# Minibinder design against PTS system glucose-specific IIA component

The target was the PTS system glucose-specific IIA component from Breznakia.

Target sequence: MLFKRSQKNEIYAPVDGIYVKQELINDPTYATTIMGVGCGVRPANNIVKSPVDGEIMMVFPTGHAVGLKRKDGVEILIHIGIDTVNLQGKGFTTLVKQGDKVNVGAELVRFDQEIIKQNDLDPTVIVIFTNTNGHEITLHNESESITTRDVIADVK

Starting binder: SIEEKIEKLIKHFEKKIRKAKDEEKDESVINPLFTELELFIFMVARKAAENDDFDEEEIEKAFKKLIELRKEFL

The predicted pose of the binder on its target:
């Protein structure tokens, strides 16, 4: 017997680390709501995992950013580091491609945060809700230390 | 609106590009910033098309601005 999977309301952290409030991200592109509401995680490891059940909507050519879309139309950008496009793919290995269906916890990108730091770039992993599709996003920002098993937002 | 988001994105990235130019950074720093801006604009434009909020003239205007900025800085 196969049950139709309903879409979960919970959005998970994309990487283990230290939660960063949106306004504290060191780049106005992400720190303001111009791209959408969101948050960051200062990474403790080197694997970005899917925060949702959904579909890979876009993989940036250099592998430093990935776009995801949920069945309810909510779209999420995961951007690894600040100005990491300047690395032109160095230190990033994408594990998915556009059109792939993923579940929470699926490995999306392996990145080398030491390469990011050696180039004097901020390795903070950024999560932006680029399209809420009419849903209300409630950010959970009470925990400093998080893992990919922790909820960072709810979709209503 | 999509136009407002694109204008703000262009302004933020123009500031980054101008700062890089003032710091005497070369094409290897400036080109990736244009690439990222273009991809962000593409993301916003794709979303607008899906929501039937697409204004083809506004998107065309944005890309013309990008061409002008590339000529100025590259």
């Amino acid at each position: 017997m196969l049950f139709k999977r309903s879409q979960k309301n919970e959005i998970y952290a994309p990487v283990d680390g230290i939660y960063v409030k949106q306004e504290l991200i060191n780049d106005p592109t992400y720190a303001t709501t111009i791209m959408g509401v969101g948050c960051g995680v200062r990474p403790a490891n080197n694997i970005v995992k899917s925060p949702v059940d959904g579909e890979i909507m876009m993989v940036f050519p250099t592998g430093h950013a990935v776009g995801l879309k949920r069945k309810d139309g909510v779209e999420i950008l995961i951007h690894i580091g600040i100005d990491t496009v300047n690395l032109q793919g160095k230190g990033f290995t994408t594990l998915v491609k556009q059109g792939d269906k993923v579940n929470v916890g699926a490995e999306l990108v392996r990145f080398d945060q030491e390469i990011i730091k050696q180039n004097d770039l901020d390795p903070t992993v950024i999560v932006i809700f680029t399209n809420t599709n009419g849903h209300e996003i409630t950010l959970h920002n009470e925990s400093e230390s998080i893992t990919t098993r922790d909820v960072i937002a709810d979709v209503k | 609106s999509i136009e407002e988001k694109i204008e703000k994105l262009i302004k933020h990235f123009e500031k980054k590009i101008r700062k890089a130019k003032d710091e005497e950074k070369d094409e290897s720093v400036i080109n990736p910033l244009f690439t990222e801006l273009e991809l962000f604009i593409f993301m916003v434009a794709r979303k607008a098309a899906e929501n039937d909020d697409f204004d083809e003239e506004e998107i065309e205007k944005a890309f013309k601005k990008l061409i002008e900025l590339r000529k100025e800085f590259l």

All structures and binding outcomes here were predicted by computer, and none was measured.

## Helix 2 and the target's charged and histidine residues

The first mutant combined E36M, L39M, K47L and N51T in the binder's helix 2, and its predicted affinity was lower. E36 had hydrogen-bonded to target H64 and H79, and K47 to the backbone of target T130. Neither hydrophobic replacement could donate or accept those bonds in the same way. The binder took up a different pose, with M39 against target Y30, M35 and L77, away from F60 and P61.

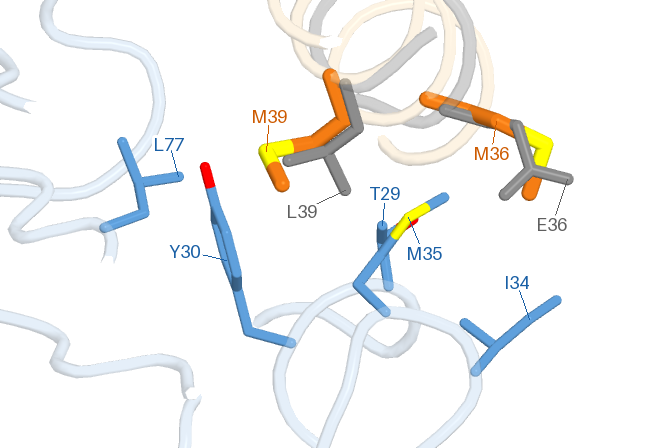
E36M and L39M near target T29, Y30, I34, M35 and L77, with the old binder laid onto the new pose (old side chains gray, new ones orange, target residues blue). Each close-up shows one of several predicted models, with close polar atoms joined by dashes; only those that persist from model to model count as bonds in the text.

With K16E, E50F and N51F, predicted affinity decreased sharply from that of the parent sequence, still the starting binder. No reliable pose emerged. K16, in helix 1, had formed salt bridges with target D27 and D83, so a glutamate there would probably be repelled. E50F also removed the partner of target K69.

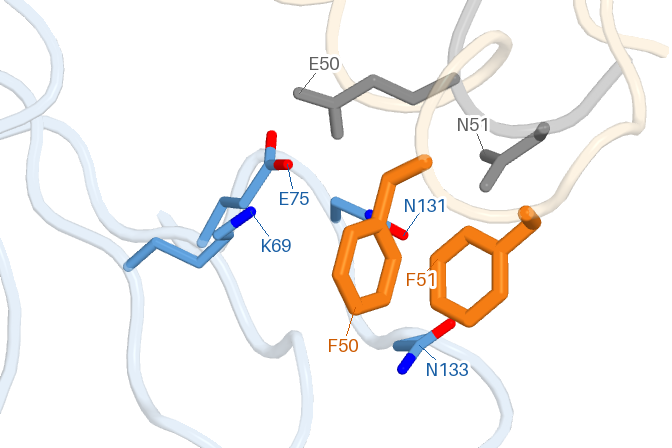
E50F and N51F with target K69, E75, N131 and N133.

A mutant carrying E36N, L39I and N51T ranked worse. The shorter, neutral N36 still hydrogen-bonded to target H64 but no longer to H79, while I39 kept target F60 and lost P61. Position 51 made no lasting contact before or after.

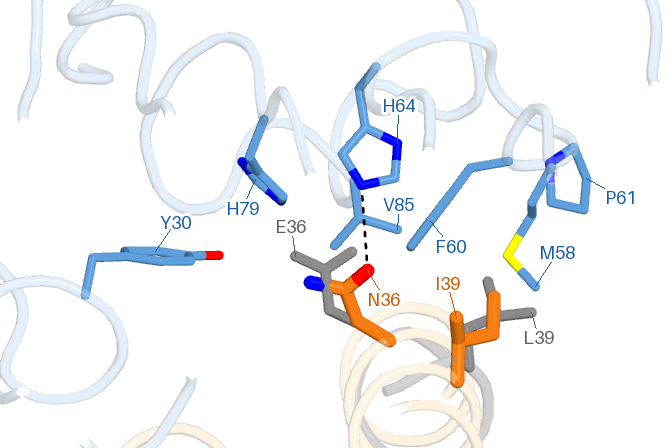
E36N and L39I beside target F60, P61, H64, H79 and V85.

Combining E36N with F42V and N51E was predicted to diminish binding greatly. N36 again missed target H79, and the small V42 gave up the phenylalanine's contact with target M58. E51 only grazed target N131 and T132.

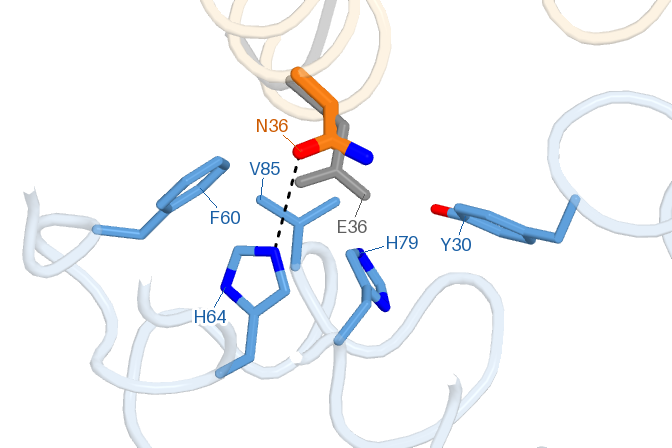
E36N among target Y30, F60, H64, H79 and V85.

## The hydrophobic patch and its rim

Predicted affinity was much lower for L9P, V29I, M43F and R46Q, which gave no dependable pose. L9 had rested on target I34 and M35, and proline could have disrupted helix 1 as well as that contact. A rigid ring may also have fitted poorly where M43 had met target L77 and T130.

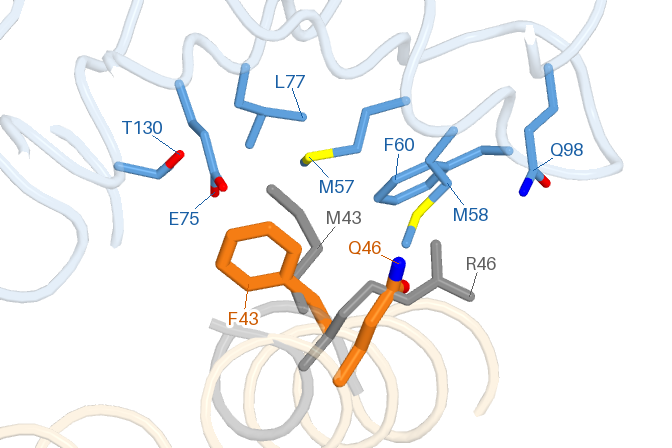
M43F and R46Q laid onto the earlier pose, near target M57, M58, F60, E75, L77 and T130.

The swaps K5E, E36P, F40Y and E50L ranked far worse, and the binder could not be placed with confidence. Proline removed the bonds to the target's histidines and probably strained helix 2. Tyrosine added a hydroxyl where F40 had nestled among target T29, Y30, M35, F60, L77 and H79. Their separate effects were unknown.

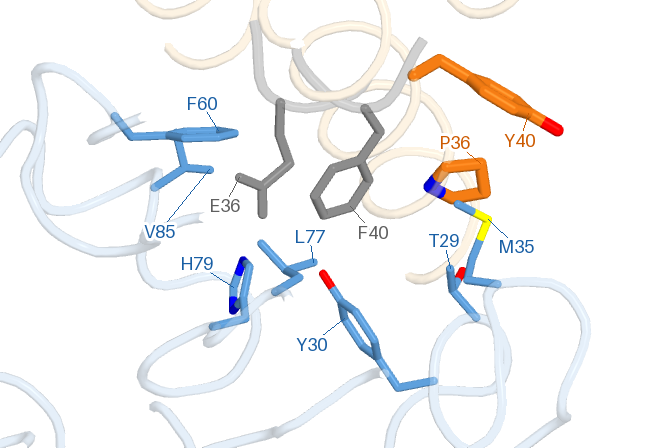
F40Y and E36P with target T29, Y30, M35, F60, L77, H79 and V85.

F40S, R46L and K47L together brought a large decrease in predicted affinity. Small, polar S40 held none of the phenylalanine's contacts, presumably leaving the hydrophobic patch poorly covered. L47 still touched target N131 but could not keep the lysine's bond to the T130 backbone. New hydrogen bonds from binder K5 and E36 evidently did not compensate.

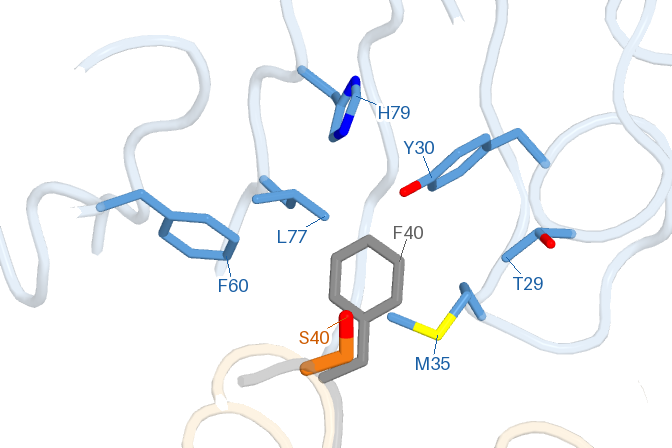
F40S facing target T29, Y30, M35, F60, L77 and H79.

The single swap E50H was predicted to boost binding, and this mutant became the parent sequence. E50 had paired with target K69 but also sat near the like-charged E75, whereas H50 made no lasting contact. Relief of that repulsion may have outweighed the lost salt bridge, although removing E50 had not rescued the earlier combined mutants. Binder R46 now lay against target E75 and binder V44 against M35, while a few other packing contacts lapsed.

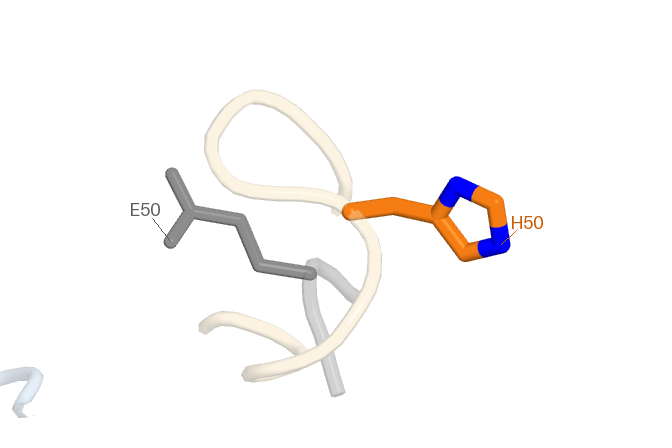
E50H, with the old binder laid onto the new pose and no target residue near enough to be drawn.

Adding L33M, E36L, M43K and A48G left predicted affinity far lower. L36 could not bond to the target's histidines, and K43 put a charge where methionine had covered target F60 and L77. The pose changed, with L36 on target T29 and K43 reaching M35 and the T130 backbone. Glycine may also have loosened the helix.

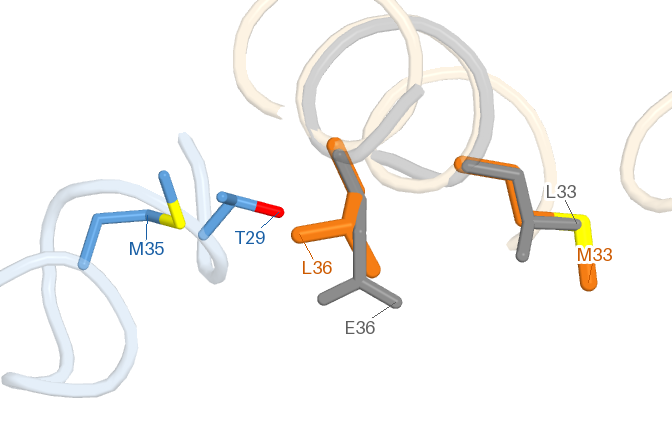
E36L and L33M with target T29 and M35, the old binder laid onto the new pose.

M43I alone left predicted affinity about the same and was not kept. Isoleucine preserved the contacts with target F60, L77 and T130 and added M35, suggesting that either aliphatic side chain suited this nonpolar surface.

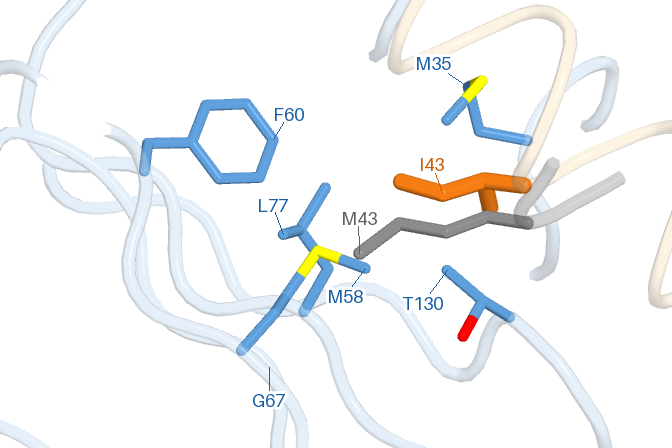
M43I among target M35, M58, F60, G67, L77 and T130.

Predicted affinity decreased with F40M. Methionine retained target Y30 and M35 but lost T29, F60, L77 and H79. The slender, flexible chain probably filled the patch less well than the ring had.

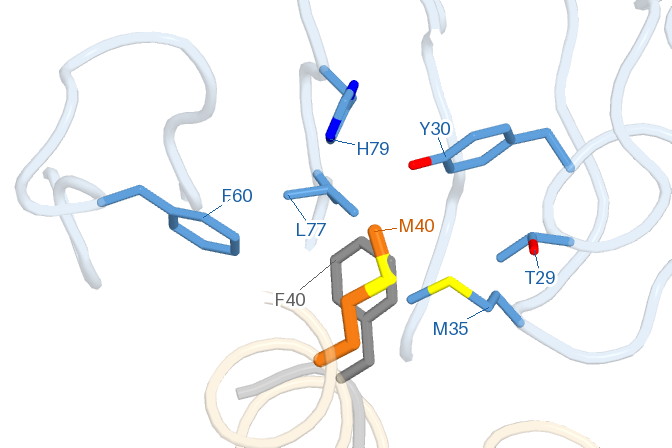
F40M with target T29, Y30, M35, F60, L77 and H79.

## Helix 1 and the loop around target I34

The L9R mutant ranked far worse than the parent sequence. Arginine left target I34 and M35 to form a salt bridge with D27 and a hydrogen bond with T29. The pose shifted, and binder K16 lost its own bridge to D27. The new polar bonds were apparently a poor exchange for leucine's hydrophobic fit.

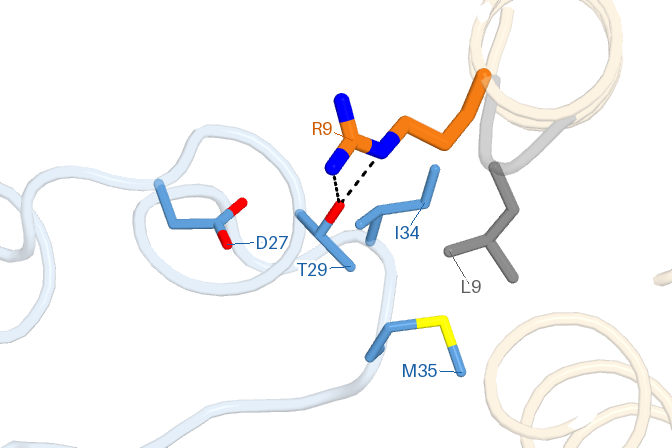
L9R beside target D27, T29, I34 and M35.

For K5R, H12V, F40L and V44I, predicted affinity was higher, and all were carried forward. K5 had only brushed target I34, whereas R5, with its additional donor groups, hydrogen-bonded to the backbone of target I34, M35 and T130. V12 touched target P28 more lightly than histidine had, and I44 stayed on M35. L40 covered less than phenylalanine but, unlike M40, held target F60 along with M35. No swap could be credited individually, but an aromatic ring at position 40 was evidently dispensable in this setting.

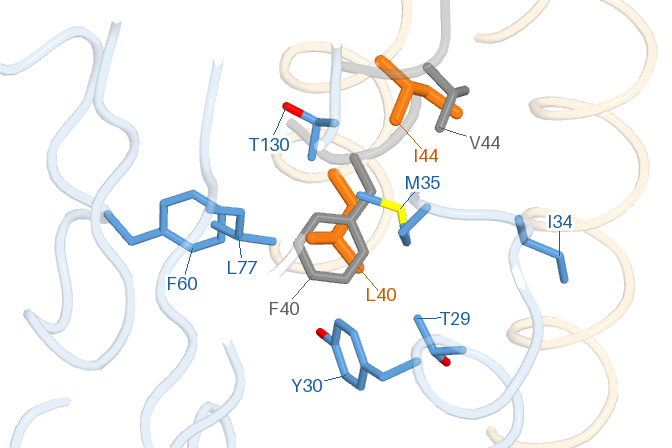
F40L and V44I near target T29, Y30, I34, M35, F60, L77 and T130.

## Both helices, from target I34 to F60 and E75

F13V, E36D, L39V and H50N were predicted to diminish binding heavily relative to the new parent sequence. V13 lost the phenylalanine's contact with target T29, and binder D52 lost a salt bridge to target K69. However, D36 still bonded to both target histidines and V39 still met F60, so the contacts did not fully explain the drop.

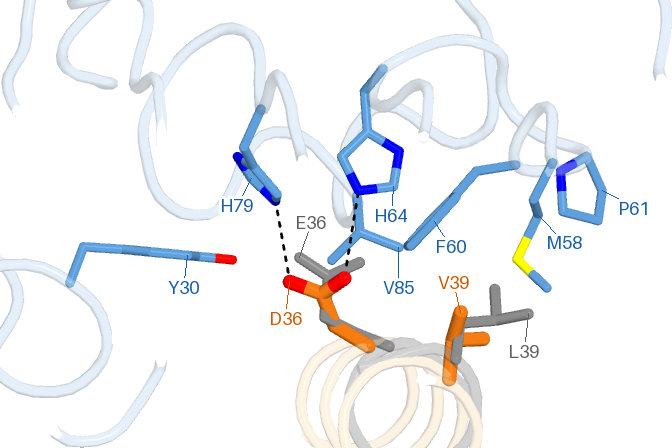
E36D and L39V beside target F60, P61, H64, H79 and V85.

Predicted affinity was also much lower with L9F, P32H, I44F and R46K. F9 kept target I34 and M35 and added T29, and K46 preserved a salt bridge with target E75. In contrast, F44 came off target M35, and H32 traded V85 for T62. The larger side chains may have been too bulky for a close fit.

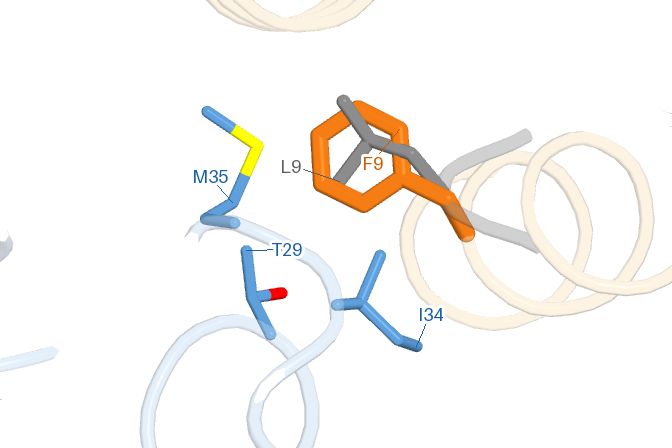
L9F with target T29, I34 and M35.

P32A, M43I and A49I increased predicted affinity and entered the parent sequence. A32 only skimmed target V85, where proline had rested on V85 and Q88, but nearby binder S28 gained a side-chain hydrogen bond to Q88 and binder V29 settled on N86. I43 lay on target M58, F60, L77 and T130, while position 49 remained without steady contact. Binder R5 kept only its bond to target I34. Since M43I had been neutral earlier, replacing proline with helix-favoring alanine was a plausible cause, though it was never tested alone.

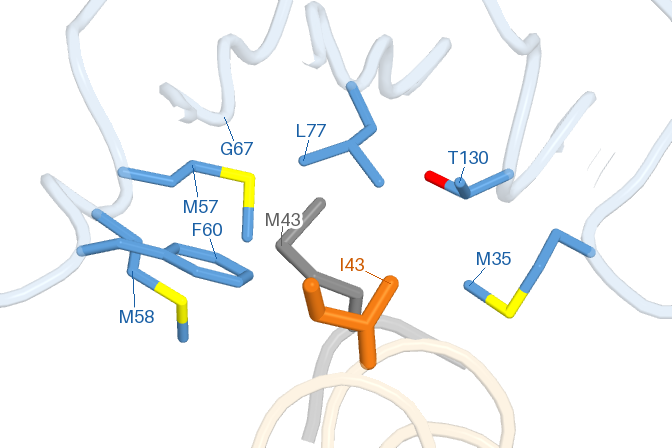
M43I among target M35, M57, M58, F60, G67, L77 and T130.

With N31E, L39I and F42V, predicted affinity was essentially unchanged, and the parent sequence stayed. I39 kept target F60 and exchanged M58 for P61, V42 lost M58, and position 31 stayed clear of the target. Packing on M58 from these positions thus seemed expendable here.

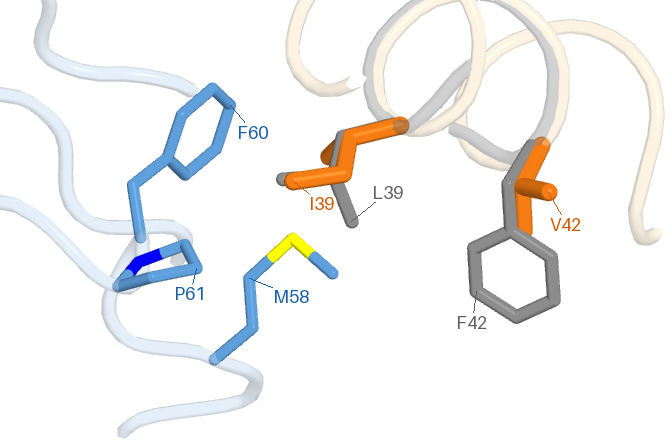
L39I and F42V with target M58, F60 and P61.

K16R, L40A and R46M ranked far worse. The binder adopted another pose, in which R16 made none of the lysine's salt bridges to target D27 and D83, despite having the same charge. A40 lost target F60 and scarcely reached M35, probably being too small for the patch. M46 lay on target M57 and E75 but could not form a salt bridge.

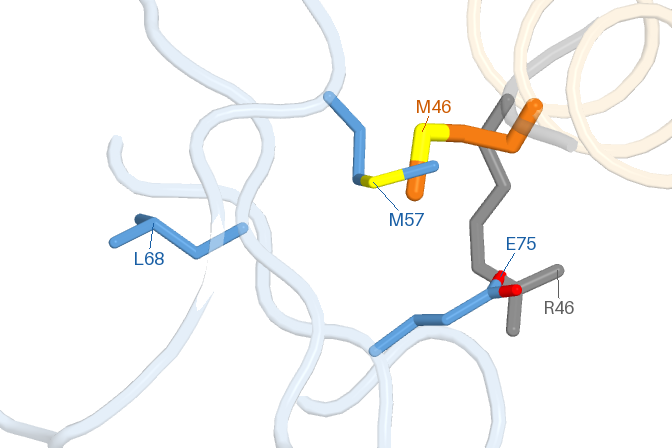
R46M near target M57, L68 and E75, with the old binder laid onto the new pose.

## The whole interface

The best design carried K5R, H12V, P32A, F40L, M43I, V44I, A49I and E50H. It ranked far better than the starting binder, and its interface was predicted with confidence.

Final binder: SIEERIEKLIKVFEKKIRKAKDEEKDESVINALFTELELLIFIIARKAIHNDDFDEEEIEKAFKKLIELRKEFL

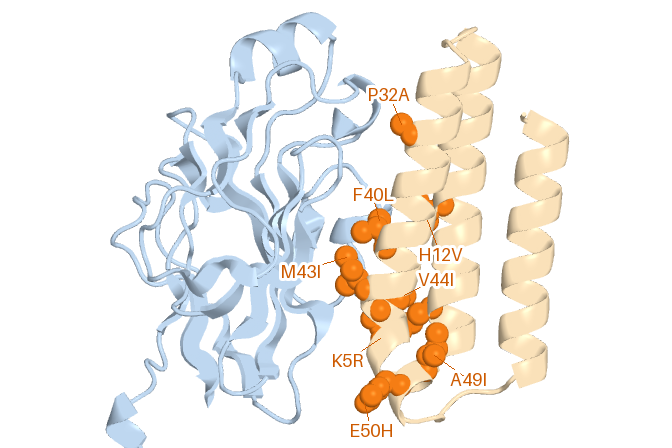
The final complex, with the target pale blue, the binder pale orange and side chains that differ from the start as orange spheres.

The predictions favored a hydrophobic center over target I34, M35, M58, F60 and L77. On the binder, this meant leucine at 9, leucine or isoleucine at 39, leucine or phenylalanine at 40, isoleucine or methionine at 43, and isoleucine or valine at 44.

Around that center, they favored binder E36 for target H64 and H79, K16 for D27 and D83, R46 for E75, and R5 for the backbone of I34. Every mutant that replaced E36 or K16 ranked worse, though each also carried other swaps. Histidine was preferred to glutamate at binder position 50, and the best design had alanine at 32.

The clearest things to avoid were arginine at binder position 9 and methionine at 40, each tested alone. Combined mutants also argued against very small residues at 40, a charge at 43, bulky rings at 43 or 44, and new prolines within either helix.